# Mutating a minibinder against a bacterial endonuclease

The target is a bacterial endonuclease, or possibly one domain of it.

Target sequence: MNWSVYIILCSDDSLYTGITTDVPRRFTQHANRQGAKYFRGRHPKQLLYVEHNHNRSSASRRESMIKKLSRMEKWQLIQSGATQPASDSEKLPQDGEKNDF

Starting binder sequence: SEEEEEEFLSQLIPLLQLLIILAVNEVRQEVEELRRRGRLSRRSRRRIIRREFRKIIRQLREMIEEYRENQ

Folding the sequences together gives this model.
């Protein structure tokens, strides 16, 4: 099963880190208050970062490492994600593109 | 130290640029939504812009405070 690690910008400017096998579905669950409790008091605004091609174990370890980062370090990680390759067969969507959800 | 401060500022500049891009995109989306609903005014547009840039200022303050606590 292909796992992804992601970061969501929330309505209160917080950065939420999670893992899932289906990023679009999980974002929708959070937006409908059917996901993490974190979203019972705030709205997910934008997906800013995704790391694909993990397994469950590596995604969990990466999630833990990202959660330990400072706020500035998380933004630096999000910024570095803009260097993902733009391939001819799959144009790189901009991280945080709003229409993805 | 002066060297540590310069490094912090140089790391902060590109993050600020990213935050501005995100804020502009948020303003555009929210303004368009108000326009579709027939609720766009000069006052409401100004309010959205001010709110989004206040968020940037708050994020900068938190990053500066975090830096100072680690000195």
């Amino acid at each position: 099963m292909n796992w992804s690690v992601y970061i969501i910008l929330c309505s209160d400017d917080s950065l939420y880190t999670g893992i899932t096998t289906d990023v679009p579905r999980r974002f929708t669950q959070h937006a409908n208050r059917q996901g993490a409790k974190y979203f019972r008091g705030r709205h997910p605004k934008q997906l800013l970062y995704v790391e694909h091609n993990h397994n469950r174990s590596s995604a969990s370890r990466r999630e833990s490492m990202i959660k330990k980062l400072s706020r500035m370090e998380k933004w630096q990680l999000i910024q570095s994600g803009a260097t993902q390759p733009a391939s001819d067969s799959e144009k790189l969507p901009q991280d945080g593109e709003k229409n993805d959800f | 130290s002066e060297e540590e401060e310069e490094e912090f500022l140089s790391q902060l500049i590109p993050l600020l640029q990213l935050l501005i891009i995100l804020a502009v995109n948020e303003v555009r989306q929210e303004v368009e939504e108000l326009r579709r609903r027939g609720r766009l005014s000069r006052r409401s547009r100004r309010r959205i812009i001010r709110r989004e840039f206040r968020k940037i200022i708050r994020q900068l303050r938190e990053m500066i405070e975090e830096y100072r606590e680690n000195q």

All structures and outcomes below are computed by a model, not measured in an experiment.

Round 1. What happens when the binder's first helix takes Pro14Gln/Leu15His? Prediction: the variant ranks lower than the start, which remains the parent sequence. Leu15 nestles among the target's Met72, Trp75, Gln76 and Gln79, while Pro14 only grazes Gln79. With both replaced, the model cannot place the binder reliably. A polar histidine probably suits the greasy methionine and tryptophan less well than leucine does, though this round cannot separate the two mutations.

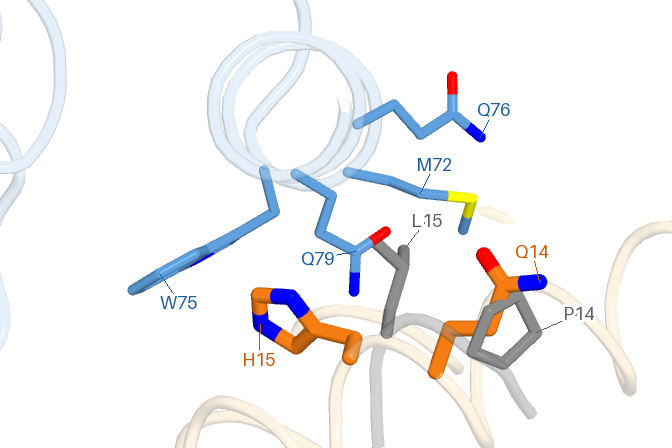
Pro14Gln/Leu15His beside target Met72, Trp75, Gln76 and Gln79, with old side chains in gray, new ones in orange and target residues in blue. Throughout, dashed lines are the polar contacts of just the one model drawn; only those that persist from model to model count as bonds in the text.

Round 2. How does Gln59Asn/Glu66Ile, on the second helix, fare? Prediction: the effect is negative, and the parent sequence stays. Binder Gln59 hydrogen-bonds to target Trp75, and binder Glu66 rests against target Ser70. The variant has no dependable docked position. Asparagine may be too short to reach the tryptophan, and isoleucine brings a nonpolar group to a polar spot, so either could be responsible.

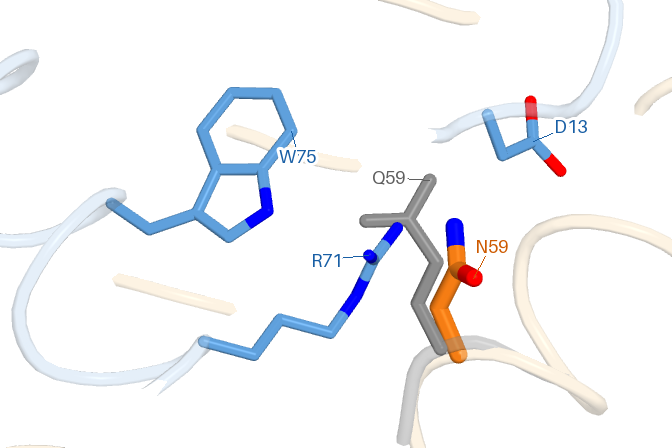
Gln59Asn near target Asp13, Arg71 and Trp75, with the variant overlaid on the earlier design's pose.

Round 3. What does Leu18Ile, an exchange of one isomer for another, do? Prediction: it weakens binding in the model and is dropped. Binder Leu18 lies against the target's Trp75 and Gln79, but with isoleucine the binder's placement becomes uncertain. The two side chains are similarly hydrophobic, which points to shape. Isoleucine branches right beside the backbone, and that may fit poorly at this point in the helix.

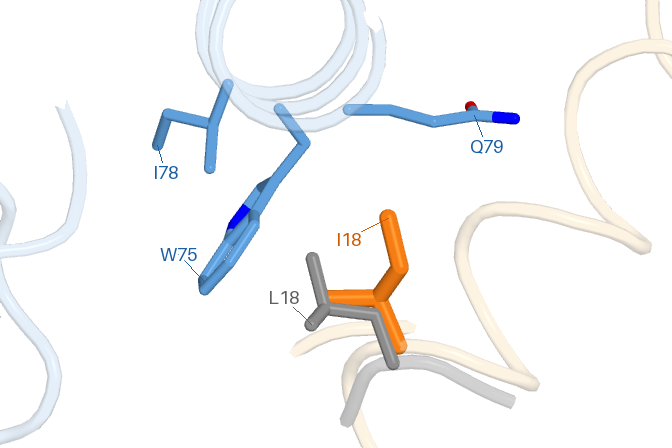
Leu18Ile alongside target Trp75, Ile78 and Gln79.

Round 4. What comes of adding a charge with Ile21Arg? Prediction: the design ranks higher and becomes the parent sequence. Neither isoleucine nor arginine at binder position 21 keeps up any contact with the target, so the contacts do not explain the gain. Arginine generally suits an exposed stretch of helix better than isoleucine, which might help indirectly.

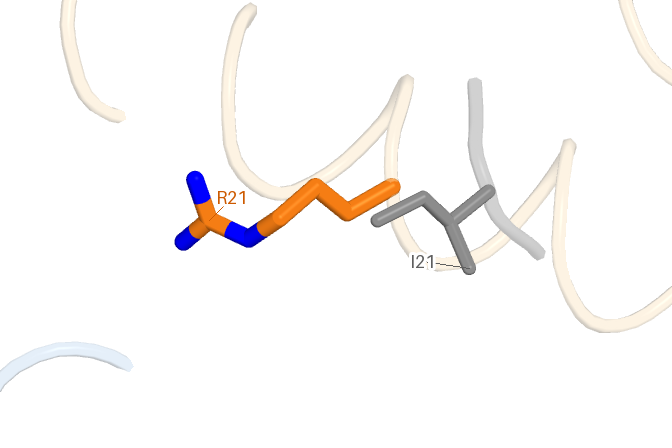
Ile21Arg on the binder, with no target residue near enough to be drawn.

Round 5. How does the model respond to Gln29His/Glu33Gln? Prediction: the ranking is essentially unchanged, and the pair is not kept. At binder position 29, a faint contact with target Gln94 gives way to an equally faint one with Asp95. Position 33 goes from no lasting contact to brushing target Asn99. Such glancing encounters near the end of the target chain seem to count for little.

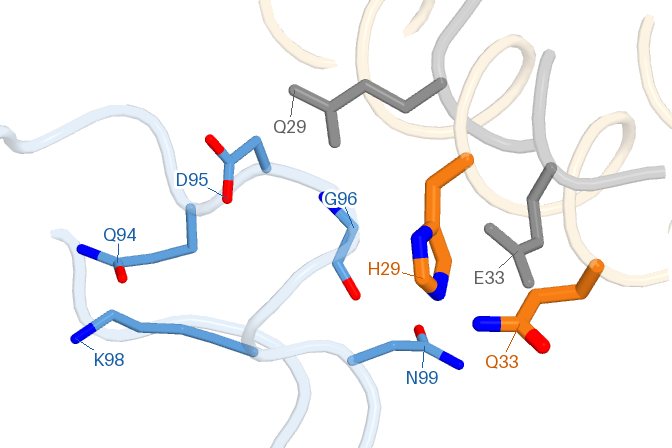
Gln29His/Glu33Gln with target Gln94, Asp95, Gly96, Lys98 and Asn99.

Round 6. What is the effect of Lys55His/Gln59Ile? Prediction: the modelled interface improves greatly, and both mutations join Arg21 in the parent sequence. Binder Lys55 leans on target Asp13 but holds its positive charge close to target Lys45. Histidine, usually neutral, keeps the Asp13 contact and adds a hydrogen bond to it. At position 59, isoleucine gives up glutamine's hydrogen bond to target Trp75, stays against the ring and also meets Asp13. Binder Leu15 loses touch with target Gln76. Less repulsion and better nonpolar packing are both plausible causes, but this round cannot divide the credit.

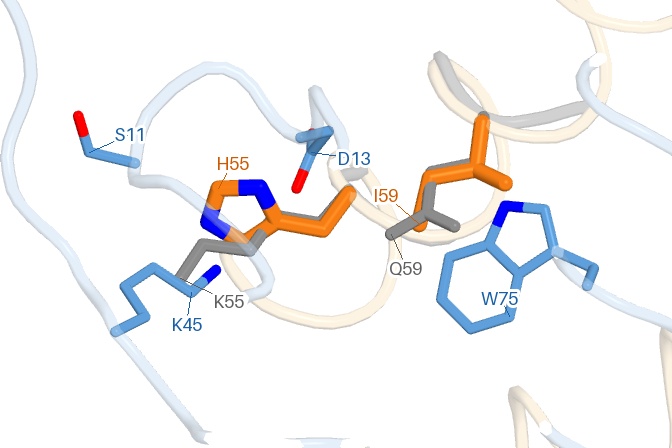
Lys55His/Gln59Ile among target Ser11, Asp13, Lys45 and Trp75, with the old binder overlaid on the new pose.

Round 7. Where does Leu15Asp leave the design? Prediction: it is far less likely to bind, by the model, and is discarded. In the parent sequence, Leu15 covers the target's Met72 and Trp75. With aspartate the binder docks differently, and the new residue forms a salt bridge with target Arg62 and touches Met65. The likely reason is the cost of burying a charge against a hydrophobic patch, which a salt bridge elsewhere does not repay.

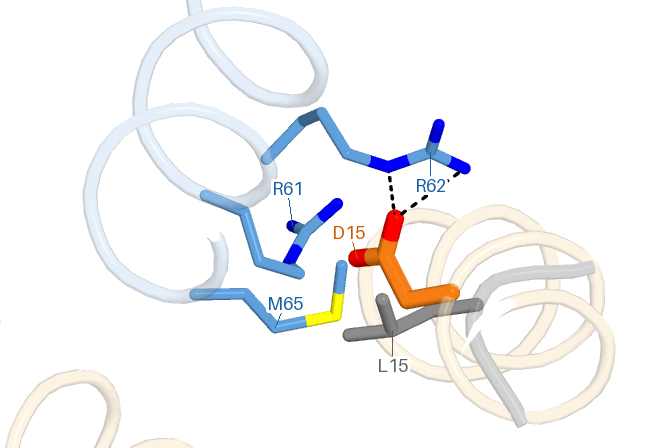
Leu15Asp with target Arg61, Arg62 and Met65, the old binder superimposed on the new pose.

Round 8. How do the conservative mutations Arg21Lys/Ile59Val compare with the parent sequence? Prediction: they rank lower, so Arg21 and Ile59 stay. Binder position 21 remains clear of the target, and Val59 meets target Asp13 and Trp75 just as isoleucine does. Elsewhere, binder Leu12 parts from target Met72 and binder Glu66 from target Ser70. The smaller valine may fill its space less snugly, although a contribution from Lys21 cannot be excluded.

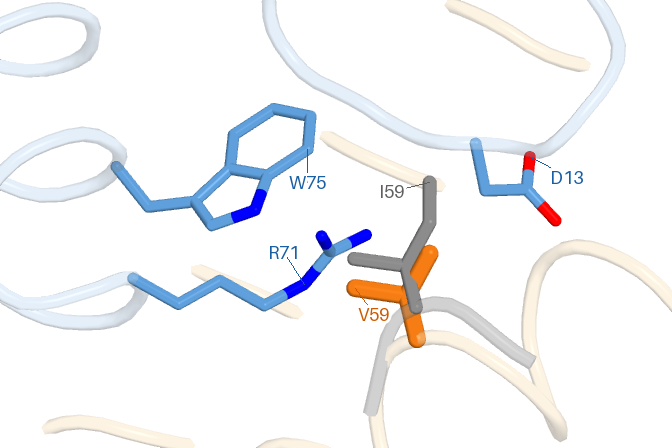
Ile59Val next to target Asp13, Arg71 and Trp75.

Round 9. What follows when Glu66Gln turns an acid into an amide? Prediction: the modelled interface deteriorates sharply, and Glu66 is retained. This binder glutamate sits against target Ser70 and Arg71 and hydrogen-bonds to the Arg71 backbone. Glutamine only skims those residues and Met72, and the binder shifts. Its Phe8 and Leu12 leave target Met72 and its Gln11 loses a hydrogen bond to target Gln76, while its Leu22 gains a backbone hydrogen bond with target Gln46. The carboxylate appears to help hold this end of the binder in place.

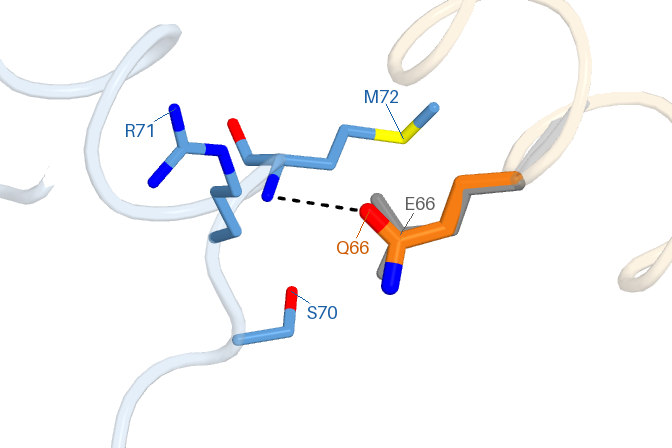
Glu66Gln by target Ser70, Arg71 and Met72, with the old binder overlaid on the new pose.

Round 10. What does an aromatic ring do in Leu19Tyr? Prediction: the effect is strongly negative, and the parent sequence is unchanged. Binder Leu19 presses against target Trp75, whereas the tyrosine variant yields no trustworthy arrangement of the two proteins. Several binder side chains already surround that tryptophan, so there may be no room for a larger ring and its hydroxyl.

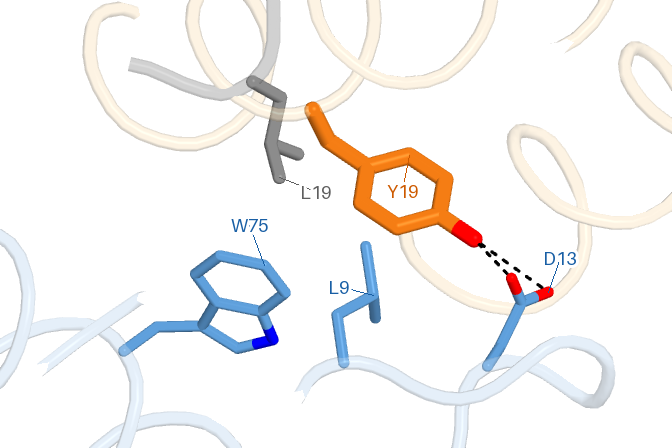
Leu19Tyr near target Leu9, Asp13 and Trp75.

Round 11. And what about Pro14Gln/Leu19Gly? Prediction: the pair ranks far lower and is set aside. In the current parent sequence, Pro14 rests on target Gln79 and Leu19 on target Trp75, but the model is unsure where the variant sits. Glycine offers the tryptophan no side chain and tends to loosen helices. Together with round 10, this suggests that position 19 needs about leucine's bulk, though Pro14Gln may share the blame.

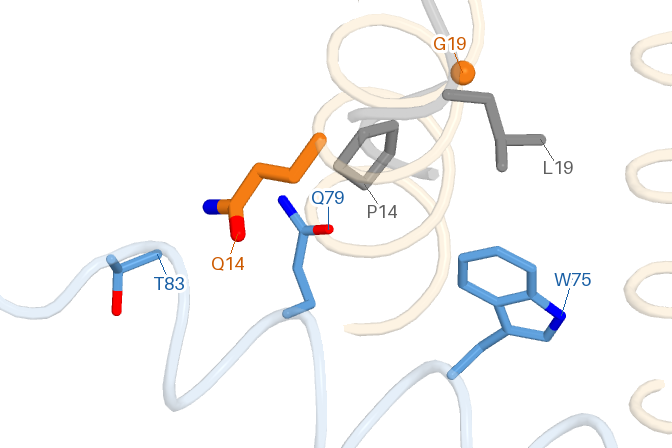
Pro14Gln/Leu19Gly with target Trp75, Gln79 and Thr83.

Round 12. How does trading a charge for a hydrophobic group in Glu26Leu turn out? Prediction: it is expected to strengthen binding greatly, and Leu26 enters the parent sequence. Binder Glu26 has no consistent partner at this stage, and leucine only lightly meets the target's Leu9, Lys45 and Gln46. The binder shifts, however: its Pro14 gains a backbone hydrogen bond with target Gln79 and its Leu15 regains target Gln76, while its Glu62 stops pressing on target Arg71. Leucine's own contacts seem too slight to explain the gain, which may come from this repositioning.

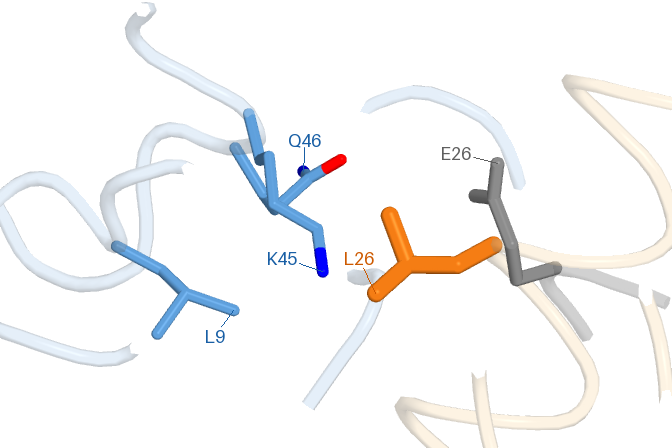
Glu26Leu beside target Leu9, Lys45 and Gln46.

Round 13. What difference does Phe8Val make? Prediction: the variant ranks about level with the parent sequence, which keeps Phe8. The binder's phenylalanine lies against target Met72, which the shorter valine hardly reaches. The backbone hydrogen bond between binder Pro14 and target Gln79 also goes. The ring may be dispensable because other binder residues, including Leu12 and Leu15, also cover Met72.

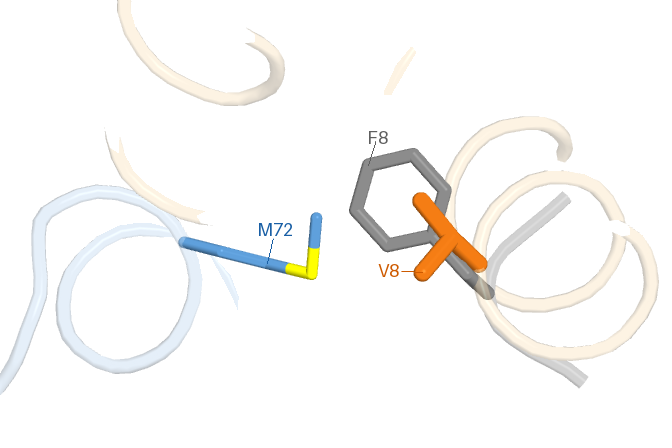
Phe8Val next to target Met72.

Round 14. How does Glu66Gln behave now that Leu26 is present? Prediction: the design is less likely to bind, by the model, and glutamate stays. This time glutamine preserves the contacts with target Ser70 and Arg71, including the hydrogen bond to the backbone, and binder Glu62 gains contact with Arg71. What disappears is the salt bridge that Glu66 now makes with that arginine. The charge itself therefore seems to matter, and the surviving contacts may be why the penalty is smaller than in round 9.

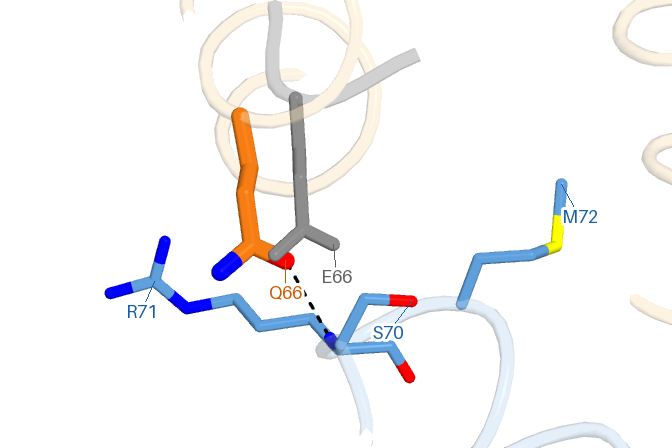
Glu66Gln alongside target Ser70, Arg71 and Met72.

Round 15. What results from Leu15Tyr? Prediction: the modelled interface deteriorates badly, so the mutation is not carried forward. Tyrosine touches the same target residues as leucine: Met72, Trp75, Gln76 and Gln79. Nearby, though, binder Gln11 and Leu12 both lose Met72, and Gln11 loses its hydrogen bond to Gln76. Binder Leu18 picks up Trp75, and binder Leu22 picks up target Leu9 and Gln46. The bulkier ring probably pries the start of the first helix away, a cost that its own contacts would not reveal.

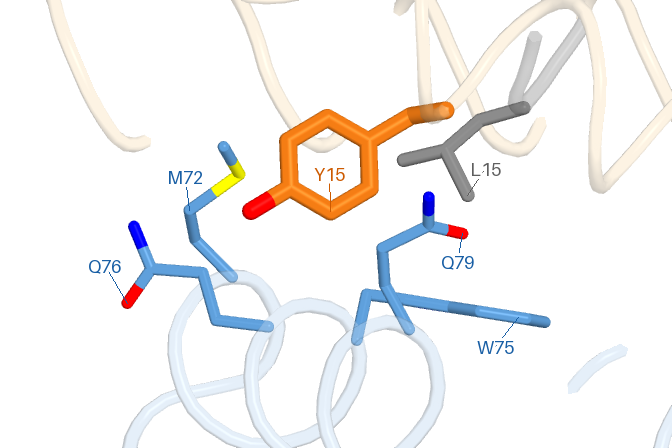
Leu15Tyr among target Met72, Trp75, Gln76 and Gln79.

Round 16. What happens when His55Lys restores the starting residue? Prediction: the design ranks far lower, and His55 remains. Lysine replaces histidine's hydrogen bond to target Asp13 with a salt bridge, but again sits near the like charge of target Lys45. Binder Leu26 gains contact with Lys45, while binder Pro14 loses its hydrogen bond to target Gln79. Target Arg71 also loses its contact with binder Met63 and its salt bridge with binder Glu66. This single mutation shows that His55 matters to the model in its own right, probably by engaging Asp13 without repelling Lys45.

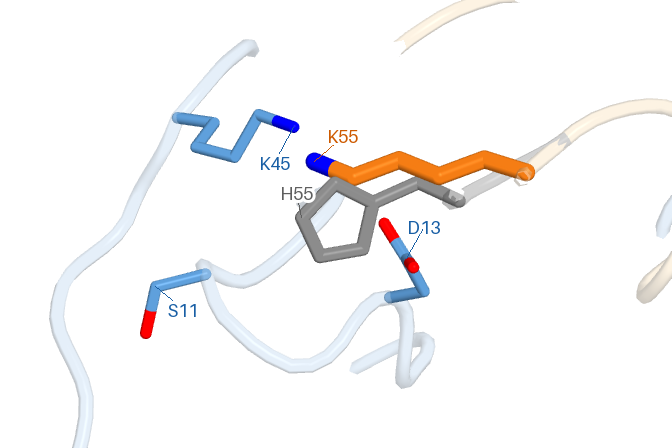
His55Lys near target Ser11, Asp13 and Lys45.

Round 17. How does a small polar side chain fare in Leu15Ser? Prediction: it is expected to weaken binding, and the parent sequence stands. Where leucine spans target Met72, Trp75, Gln76 and Gln79, serine just brushes Met72, and binder Pro14 loses its hydrogen bond to Gln79. Binder Gln11, Leu18 and Glu62 settle against target Gln76, Trp75 and Arg71, respectively, without making up the difference. Serine presumably leaves the hydrophobic patch underfilled.

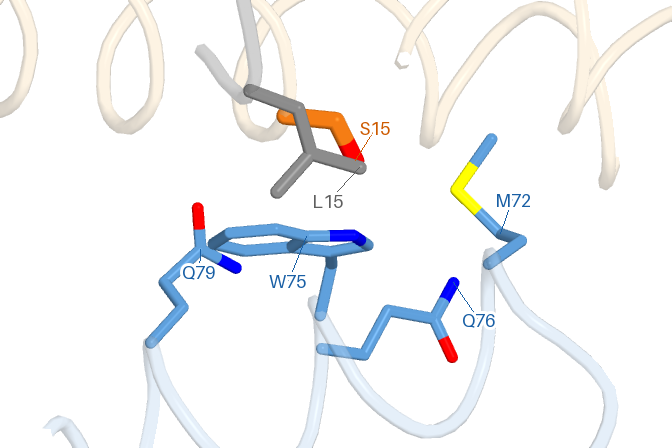
Leu15Ser with target Met72, Trp75, Gln76 and Gln79.

Round 18. What does the model make of Leu18Tyr? Prediction: the effect is roughly neutral, and Leu18 is kept. In the parent sequence, this leucine contacts only target Gln79. Tyrosine also reaches Trp75 and Ile78, the binder shifts, and its Glu62 comes up against target Arg71, yet the added contacts bring no clear benefit. Read with round 3, this suggests that position 18 tolerates bulk better than branching beside the backbone.

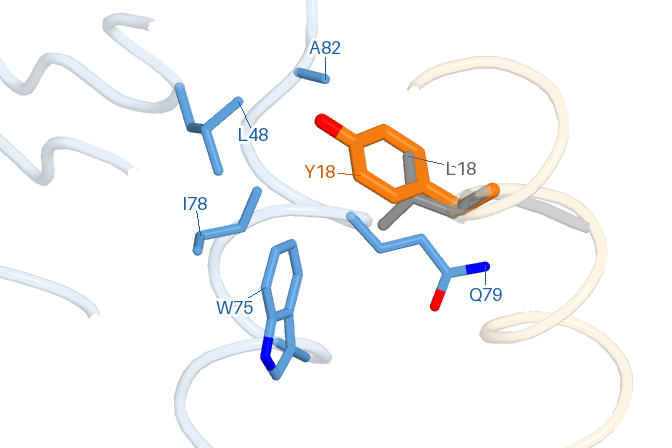
Leu18Tyr by target Leu48, Trp75, Ile78, Gln79 and Ala82, with the old binder superimposed on the new pose.

The best design overall carries Ile21Arg/Glu26Leu/Lys55His/Gln59Ile. It ranks far higher than the start, and the model is confident about its interface.

Final binder sequence: SEEEEEEFLSQLIPLLQLLIRLAVNLVRQEVEELRRRGRLSRRSRRRIIRREFRHIIRILREMIEEYRENQ

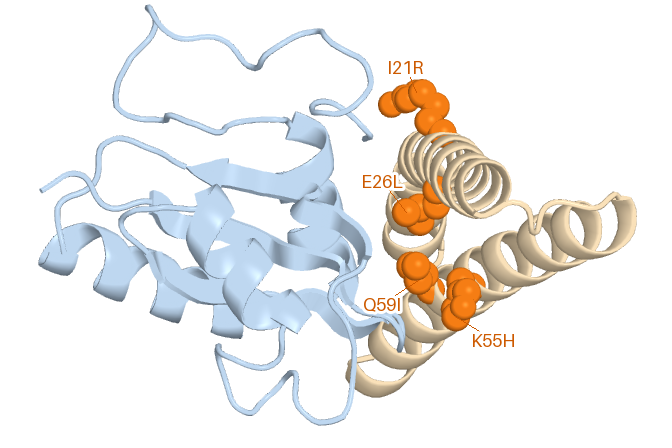
The whole final complex, with the target in pale blue, the binder in pale orange and the side chains that differ from the start as orange spheres.

So what does this target want from a binder? The predictions favor medium-sized hydrophobic side chains around the target's Met72 and Trp75. The binder's first helix supplies Leu12, Leu15, Leu19 and Leu22, and its second supplies Ile59 and Met63. Position 15 has the strongest evidence, with leucine outranking charged, small and aromatic replacements, whereas the roles of positions 12, 22 and 63 rest on contacts alone.

Around that core, the model favors well-matched polar groups: histidine at binder position 55 to hydrogen-bond with target Asp13, and glutamate at 66 to engage both the backbone and the charge of target Arg71. Binder Glu52, Arg58 and Glu62 add salt bridges to target Lys45, Asp13 and Arg71, respectively, though no round tests them. Leucine at binder position 26 and arginine at 21 are also preferred, despite little or no direct contact, while position 8 tolerates valine and position 18 tyrosine.

On the binder, the predictions argue against aspartate or serine at 15, tyrosine at 15 or 19, isoleucine at 18, lysine at 55 and loss of the negative charge at 66. Glycine at 19 and asparagine or valine at 59 also look unfavorable, although each appears only alongside another mutation.